# Side-chain swaps in a minibinder against an IS66 family transposase

The starting design was an 81-residue minibinder of three helices, with an acidic loop between the second and third. It had no reliably modelled position on its target, an IS66 family transposase protein from Methanobrevibacter oralis (possibly a single domain of it). All structures and binding outcomes described here came from computation, not measurement.

Target sequence: MREIGFDHQHCTFHLLLNINEELREELKQIRKEYESNLKKQNPKLSETQIKKQSKNMINNYKIEINEYLSIFYKLFKKETYEEAIEYINFLKEKLINLSTNSSKILKEKILPRITKNTYTSLKKDTKEN

Starting binder: DDEDEDKEFLIELIEEVEELLNGPYSPDEMWERVLEIAFKAMKNFDWDDDDEEFREQKRILEFAFRKYKRKLRRARSSHHQ

This is the structural model for those sequences.
Amino acid sequence: MREIGFDHQHCTFHLLLNINEELREELKQIRKEYESNLKKQNPKLSETQIKKQSKNMINNYKIEINEYLSIFYKLFKKETYEEAIEYINFLKEKLINLSTNSSKILKEKILPRITKNTYTSLKKDTKEN
Amino acid sequence: DDEDEDKEFLIELIEEVEELLNGPYSPDEMWERVLEIAFKAMKNFDWDDDDEEFREQKRILEFAFRKYKRKLRRARSSHHQ
């Protein structure tokens, strides 16, 4: 067995961590903008009340994102290039048909990466080498 | 009680990494578990944590992955004892 397979596994691992990091940063930005607007519209709210309301607002994003991520990661378990390509198309159709605010985040952060990095990783099936 | 849940998740993540490193897994099984560990971190990511807790989770995962790669390279070089 060759070391080449481990280098591609490393790229996949970092892809997942990078997606996670970018999703976190985007949600933090959205939360901060929501809190700023909440303060402007409701200057009597305490910092604790603002944090609780913003946490409730962002929780819906977290739930929706986690639902999509639970099917997304199965891409990396596909055994053949053909299965992976078909699953990529399924993931793209699922994403295009989402109509929530979290769908914008997912489209911006995941869709470009599915096309670019997944093809590279899955073209070099390490089990056959 | 969200702070306690974050600490419990990090402890569970560390325990899964230790099982990966010390367990009797084949190379393919180790890769499958690395993917599952990384994905659990993605799914259970707490957007309320400050950046230091997030960076610590990422450091733990990267450390585990590097140890995993070294163990697999050594096992393959030393005739899989």

Each trial applied one or more swaps to the binder and compared the result with the parent sequence, the best design up to that point.

## Trial 1: W47→E

With W47→E in the loop, predicted affinity increased. The previously unplaced binder now settled with E47 against target L27, K28, R31 and I58, forming salt bridges to R31, K55 and K62. A carboxylate probably suited this cluster of positive charges better than a bulky, neutral indole. The swap was carried forward.

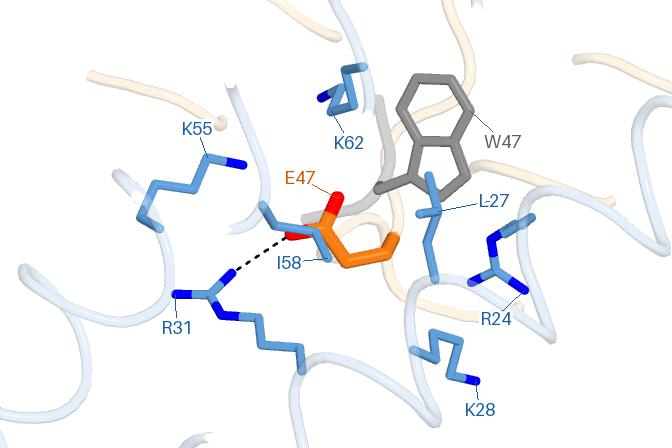
W47→E near target R31, K55 and K62, with the old side chain in gray, the new one in orange and target residues in blue. Each close-up shows one of several predicted models, with close polar atoms joined by dashes; the description keeps to bonds found in a majority of the models.

## Trial 2: E36→D + F54→H

E36→D + F54→H came out ahead in the prediction. On helix 2, the shorter D36 kept the salt bridge to target K77 and added side-chain and backbone hydrogen bonds to target Y73, which binder L35 now also touched. On helix 3, F54 had rested against target E21 and R24; H54 stayed against R24 and hydrogen-bonded to E21. Both swaps added polar pairing, so either could have been responsible. Both were kept.

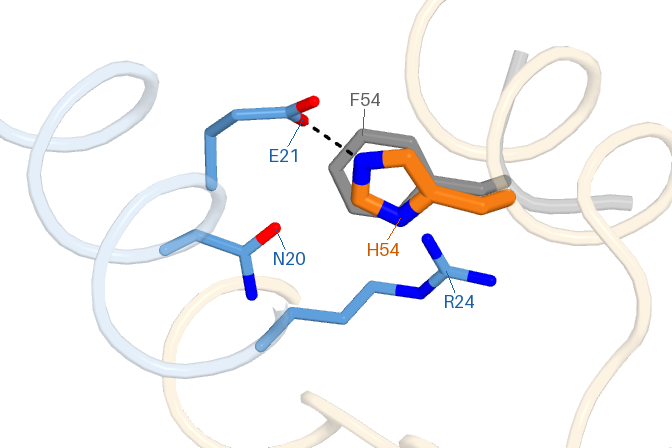
F54→H beside target N20, E21 and R24.

## Trial 3: D46→N + L61→W

Computed binding went down with D46→N + L61→W. Neutral N46 gave up the loop's salt bridge from this position to target K62 and only grazed K62 and R24. On helix 3, W61 reached target L16 in addition to leucine's partners, F13 and L17, while binder D36 lost its backbone hydrogen bond to target Y73. Lost charge, added bulk or both may have mattered. Neither swap was kept.

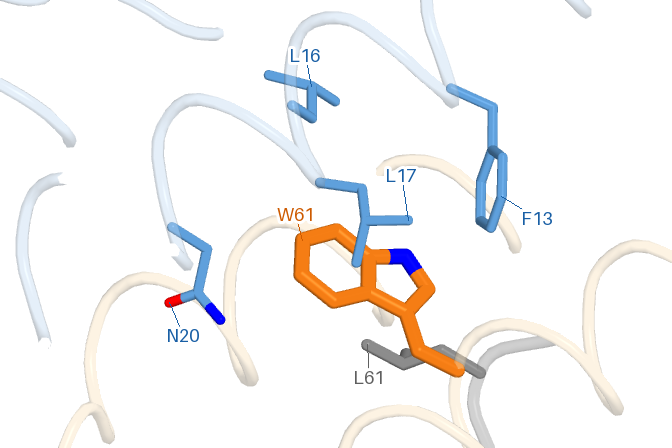
L61→W among target F13, L16, L17 and N20.

## Trial 4: D28→L

D28→L left predicted affinity about unchanged. Neither side chain at this helix 2 position made lasting contact with the target, so the added hydrophobic surface had no evident partner. Binder E47 regained a salt bridge to target K55 that had lapsed in the parent sequence, without apparent benefit. D28 stayed.

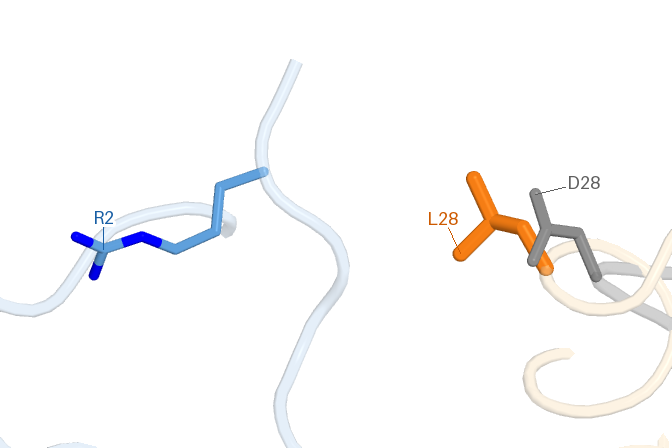
D28→L with target R2.

## Trial 5: F39→A

F39→A was inferior by the score. The phenyl ring on helix 2 had covered target L69, S70 and Y73, whereas alanine reached only Y73. Binder L35 also shifted from target Y73 to F76, and D36 lost its hydrogen bonds to Y73. The ring therefore seemed both to bury surface and to hold its neighbours in place, and it was retained.

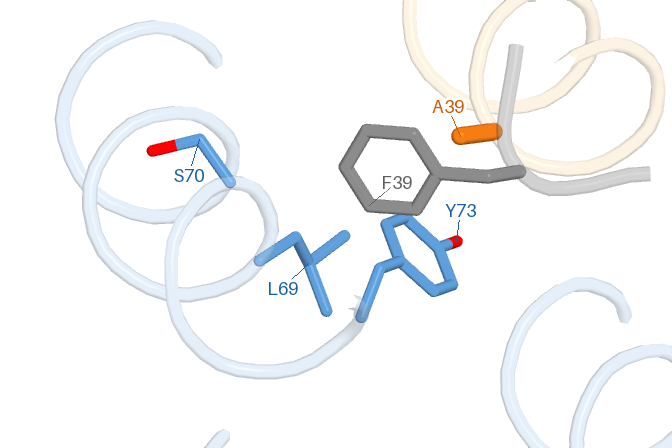
F39→A opposite target L69, S70 and Y73.

## Trial 6: L61→R

Predicted affinity decreased sharply with L61→R. Leucine had lain against target F13 and L17; with arginine, the binder could no longer be placed reliably. The likely cause was the cost of pushing a charged group against nonpolar side chains that could not replace its bonds to water. The swap was discarded.

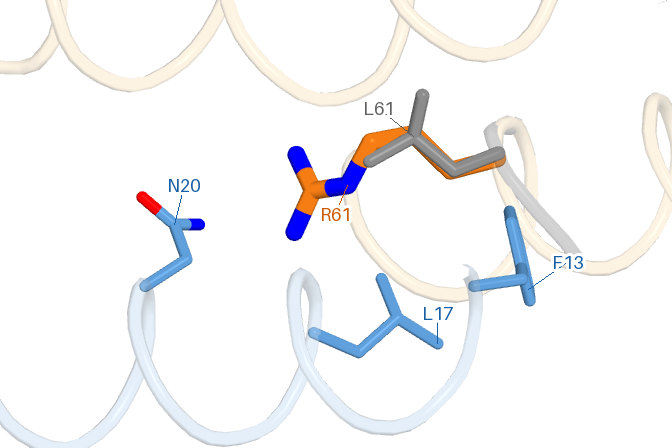
L61→R near target F13, L17 and N20.

## Trial 7: D46→E + F65→Y + R76→L

The combination D46→E + F65→Y + R76→L came out behind in the prediction. E46 preserved the salt bridge to target K62 and added a backbone hydrogen bond to R24. On helix 3, Y65 hydrogen-bonded to the backbone of target H10 and still touched H10 and F13, but lost phenylalanine's contact with Q9. L76 lost the contact arginine had made with target E3. The new hydrogen bonds did not yield a net gain, and no single swap could be blamed. All were dropped.

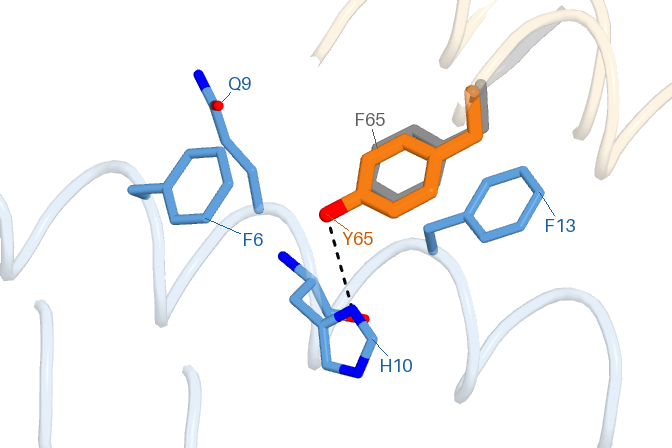
F65→Y beside target F6, Q9, H10 and F13.

## Trial 8: M42→Q + N44→L + D51→Y

M42→Q + N44→L + D51→Y was expected to hurt badly, and the binder lost its defined placement. M42 on helix 2 had nestled among target L16, I19, N20 and L69, a largely nonpolar setting for a glutamine amide. D51 on helix 3 had formed salt bridges with target R24 and K28, which tyrosine could not reproduce. N44 had lacked a stable partner. The swaps at 42 and 51 were thus the likelier causes, and the parent sequence stood.

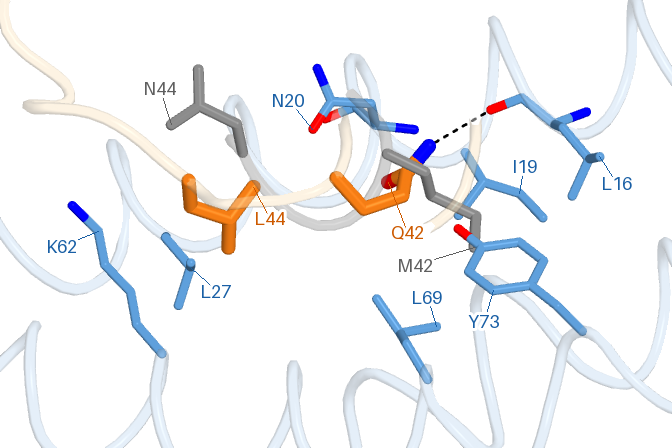
M42→Q + N44→L with target L16, I19, N20, L27, K62 and L69.

## Trial 9: D28→L + H54→T

Computed binding went down steeply with D28→L + H54→T, and no dependable binding position remained. Since D28→L alone had been neutral in the same parent sequence, suspicion fell on T54. Histidine had hydrogen-bonded to target E21 and leaned on R24, and the earlier phenylalanine had also reached both. Short, branched threonine probably could not. Neither swap was adopted.

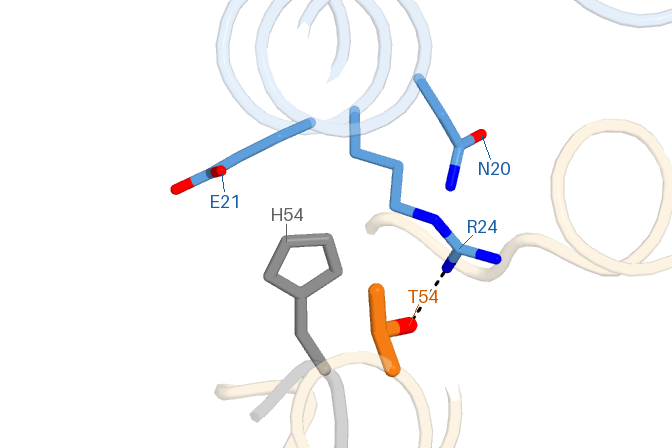
H54→T near target N20, E21 and R24.

## Trial 10: D48→E + L61→F

For D48→E + L61→F, predicted affinity decreased. The longer loop residue E48 kept its packing and salt bridge with target R31 but lost the bridge to K55. F61, although hydrophobic, only brushed target F13 and L17, where leucine had fitted closely. Shape appeared to matter alongside chemistry, though the two effects could not be separated. The parent sequence was unchanged.

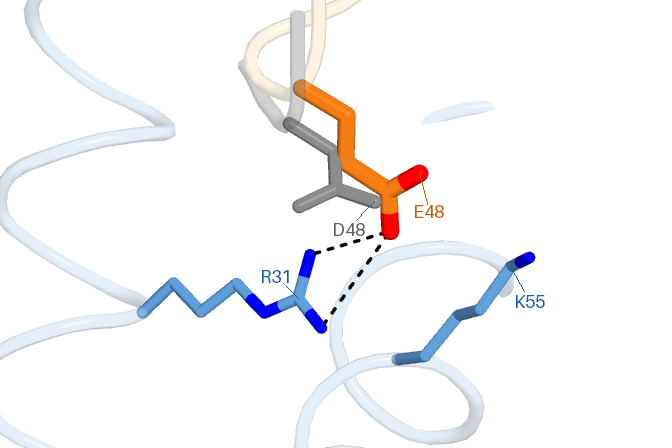
D48→E beside target R31 and K55.

## Trial 11: D50→S

The loop swap D50→S was superior by the score. Aspartate and serine made the same backbone hydrogen bond to target R24, so the contacts did not explain the gain. Serine may have eased repulsion within a run of aspartates, at a position whose charge had no target partner. S50 entered the parent sequence.

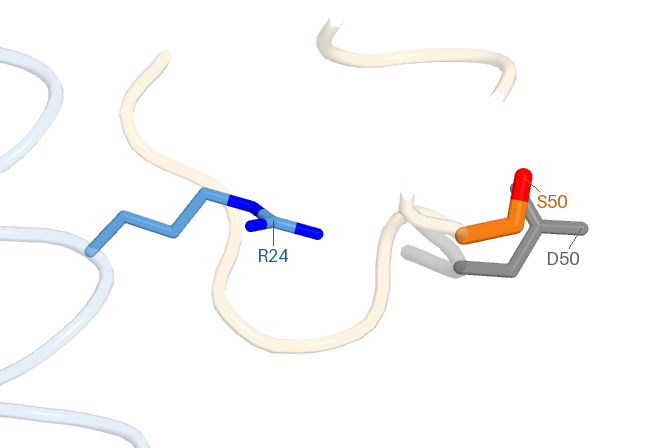
D50→S next to target R24.

## Trial 12: W31→M + R73→E

W31→M + R73→E was expected to hurt. On helix 2, tryptophan had spanned target Q9 and T12, while methionine touched only Q9. Binder L35 gained contacts with target T12, F13 and Y73, but binder F65 and Y68 lost theirs with F6 and Q9, respectively. Binder position 73, on helix 3, had no persistent target contact in either form. Removing the broad indole may have rearranged this end of the interface, though the charge reversal could also have contributed. Both swaps were discarded.

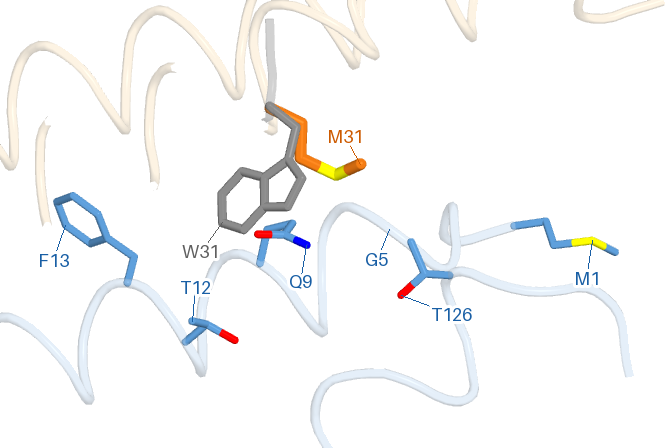
W31→M with target Q9, T12 and F13 among the surrounding residues.

## Trial 13: E32→S + K43→Q + F45→M

Predicted affinity increased greatly with E32→S + K43→Q + F45→M. On helix 2, S32 hydrogen-bonded to target K77, where glutamate had found no steady partner. Q43 kept lysine's contact with target N66 and its hydrogen bond to S70, while shedding a positive charge near a basic surface.

In the loop, F45 had touched target L23, L27, K62, I65 and N66. Flexible M45 kept L23 and L27, turned toward N20 and R24, and made a backbone hydrogen bond to K62. Binder W31, L35 and K58 gained contacts, while A38, A41 and M42 lost some. The interface seemed to have reseated, with no swap individually creditable, and all were carried forward.

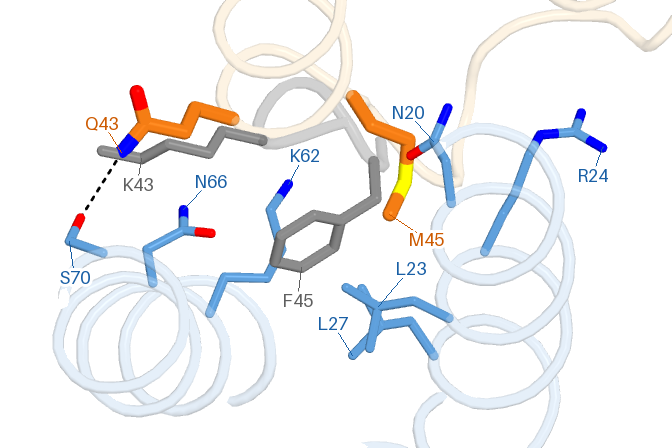
F45→M + K43→Q among target N20, L23, R24, L27, K62, N66 and S70.

## Trial 14: K69→E

With K69→E on helix 3, computed binding went down. Both side chains rested on target F6, and binder M42 regained contact with target L16, so the contacts offered no clear explanation. A positive amine may suit the face of an aromatic ring better than a carboxylate does. K69 was retained.

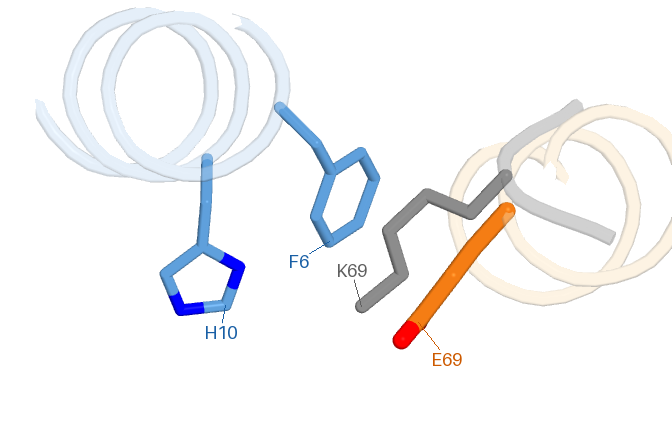
K69→E beside target F6 and H10.

## Trial 15: W31→T + D51→Y

W31→T + D51→Y came out far behind in the prediction. W31 had by now covered target Q9, T12 and F13; threonine reached only Q9. Y51 forfeited the salt bridges to target R24 and K28 and merely skimmed R24. Binder L35 picked up tryptophan's former partners, but V34 lost target F13 and Y68 lost Q9. Both lost coverage and lost charge pairing plausibly contributed, and neither swap was kept.

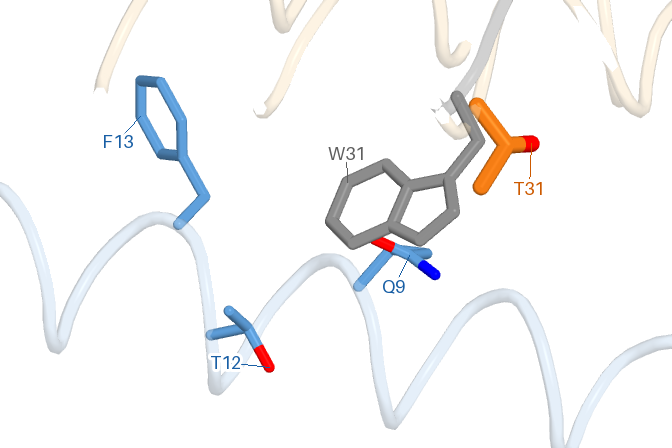
W31→T opposite target Q9, T12 and F13.

## Trial 16: V17→A + R73→E

V17→A + R73→E was markedly inferior by the score, although neither binder position held onto the target before or after. Elsewhere, binder W31 lost target F13, and the hydrogen bonds from L35 to target Y73 and from Q43 to S70 disappeared, despite new packing by binder M42 and E62. The effect was presumably indirect: a smaller residue in helix 1 or a reversed charge in helix 3 may have disturbed the binder's fold. The parent sequence stood.

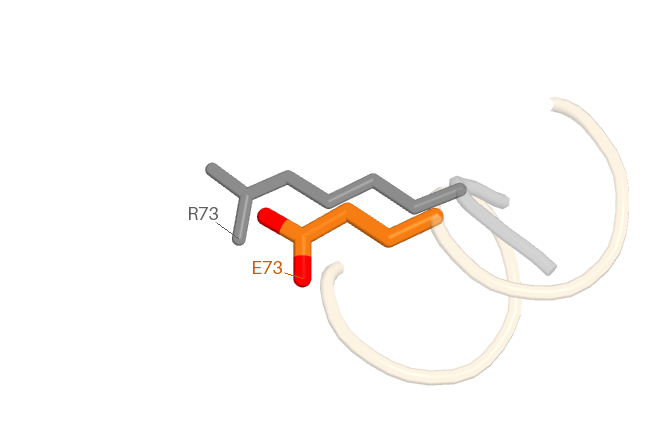
R73→E, with no target residue close enough to be drawn.

## Trial 17: F65→V

Predicted affinity decreased with F65→V. Phenylalanine had stretched across target Q9, H10 and F13, whereas valine touched F6 and F13. Binder L35, A38 and E62 gained contacts, but W31 lost target T12, V34 lost F13 and L61 lost L17. The smaller side chain apparently let the helices shift into a poorer fit, and F65 stayed.

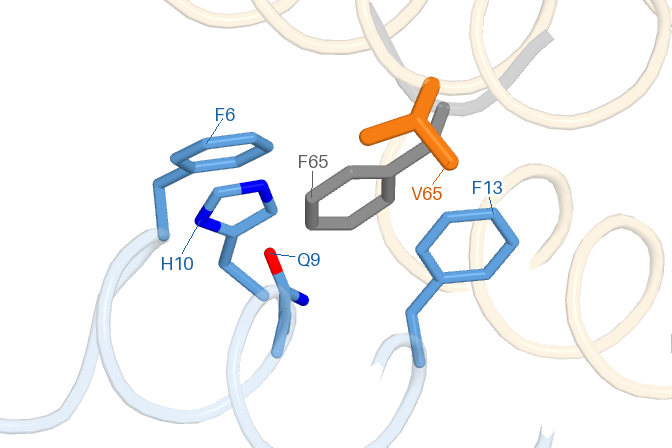
F65→V near target F6, Q9, H10 and F13.

## Trial 18: L61→R

L61→R, applied to the updated parent sequence, again sent computed binding far down. Leucine's contacts with target F13 and L17 gave way to a complex with no trustworthy arrangement. The intervening gains evidently could not offset a charge on this nonpolar patch, so L61 remained.

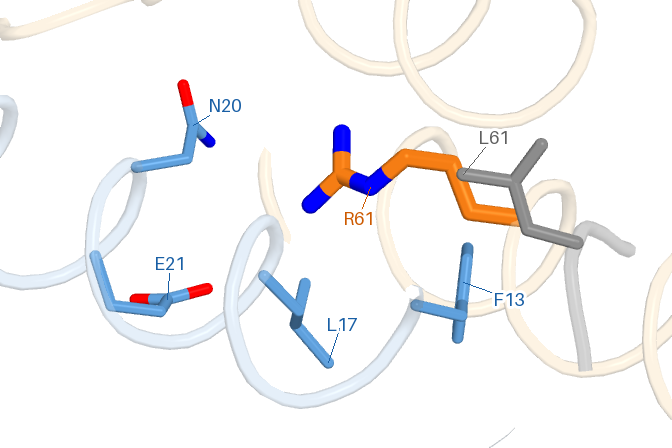
L61→R with target F13, L17, N20 and E21.

## What the target wants from a binder

The best design came from trial 13 and carried E32→S + E36→D + K43→Q + F45→M + W47→E + D50→S + F54→H. It was far superior to the start by the score, and its interface was modelled with confidence.

Final binder: DDEDEDKEFLIELIEEVEELLNGPYSPDEMWSRVLDIAFKAMQNMDEDDSDEEHREQKRILEFAFRKYKRKLRRARSSHHQ

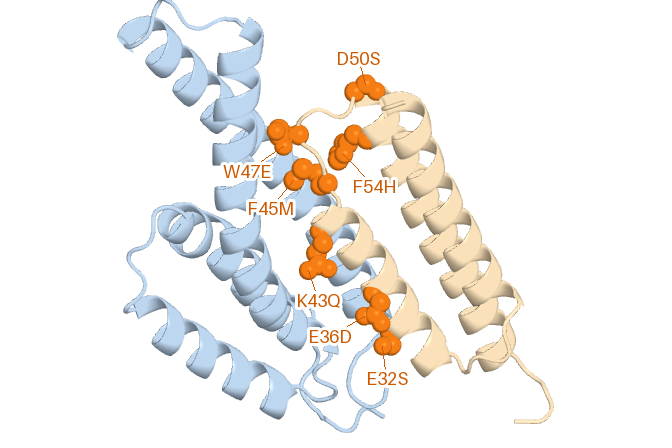
The whole final complex, with the target in pale blue, the binder in pale orange and side chains that differ from the start as orange spheres.

The predictions favored acidic residues at binder 46, 47, 48 and 51, facing target R24, K28, R31, K55 and K62. Glutamate at 47 had the most direct support, but charge was not needed throughout: serine was preferred at 50.

They also favored well-fitted hydrophobic side chains. Binder W31, L61 and F65 gathered around target F13, with L61 extending to L17; L35 and F39 met target Y73; and M42 and M45 covered the stretch from target I19 to L27. Polar groups completed the favored design, with binder S32 and D36 at target K77, Q43 at S70 and H54 at E21, while binder K69 lay against target F6.

The clearest things to avoid, according to the predictions, were arginine at binder 61, smaller side chains at 39 or 65, and glutamate at 69. Designs with aromatics at 61, smaller residues at 31, glutamine at 42, tyrosine at 51 or threonine at 54 also fell behind, though always alongside other swaps. Even positions away from the target were not necessarily free to change.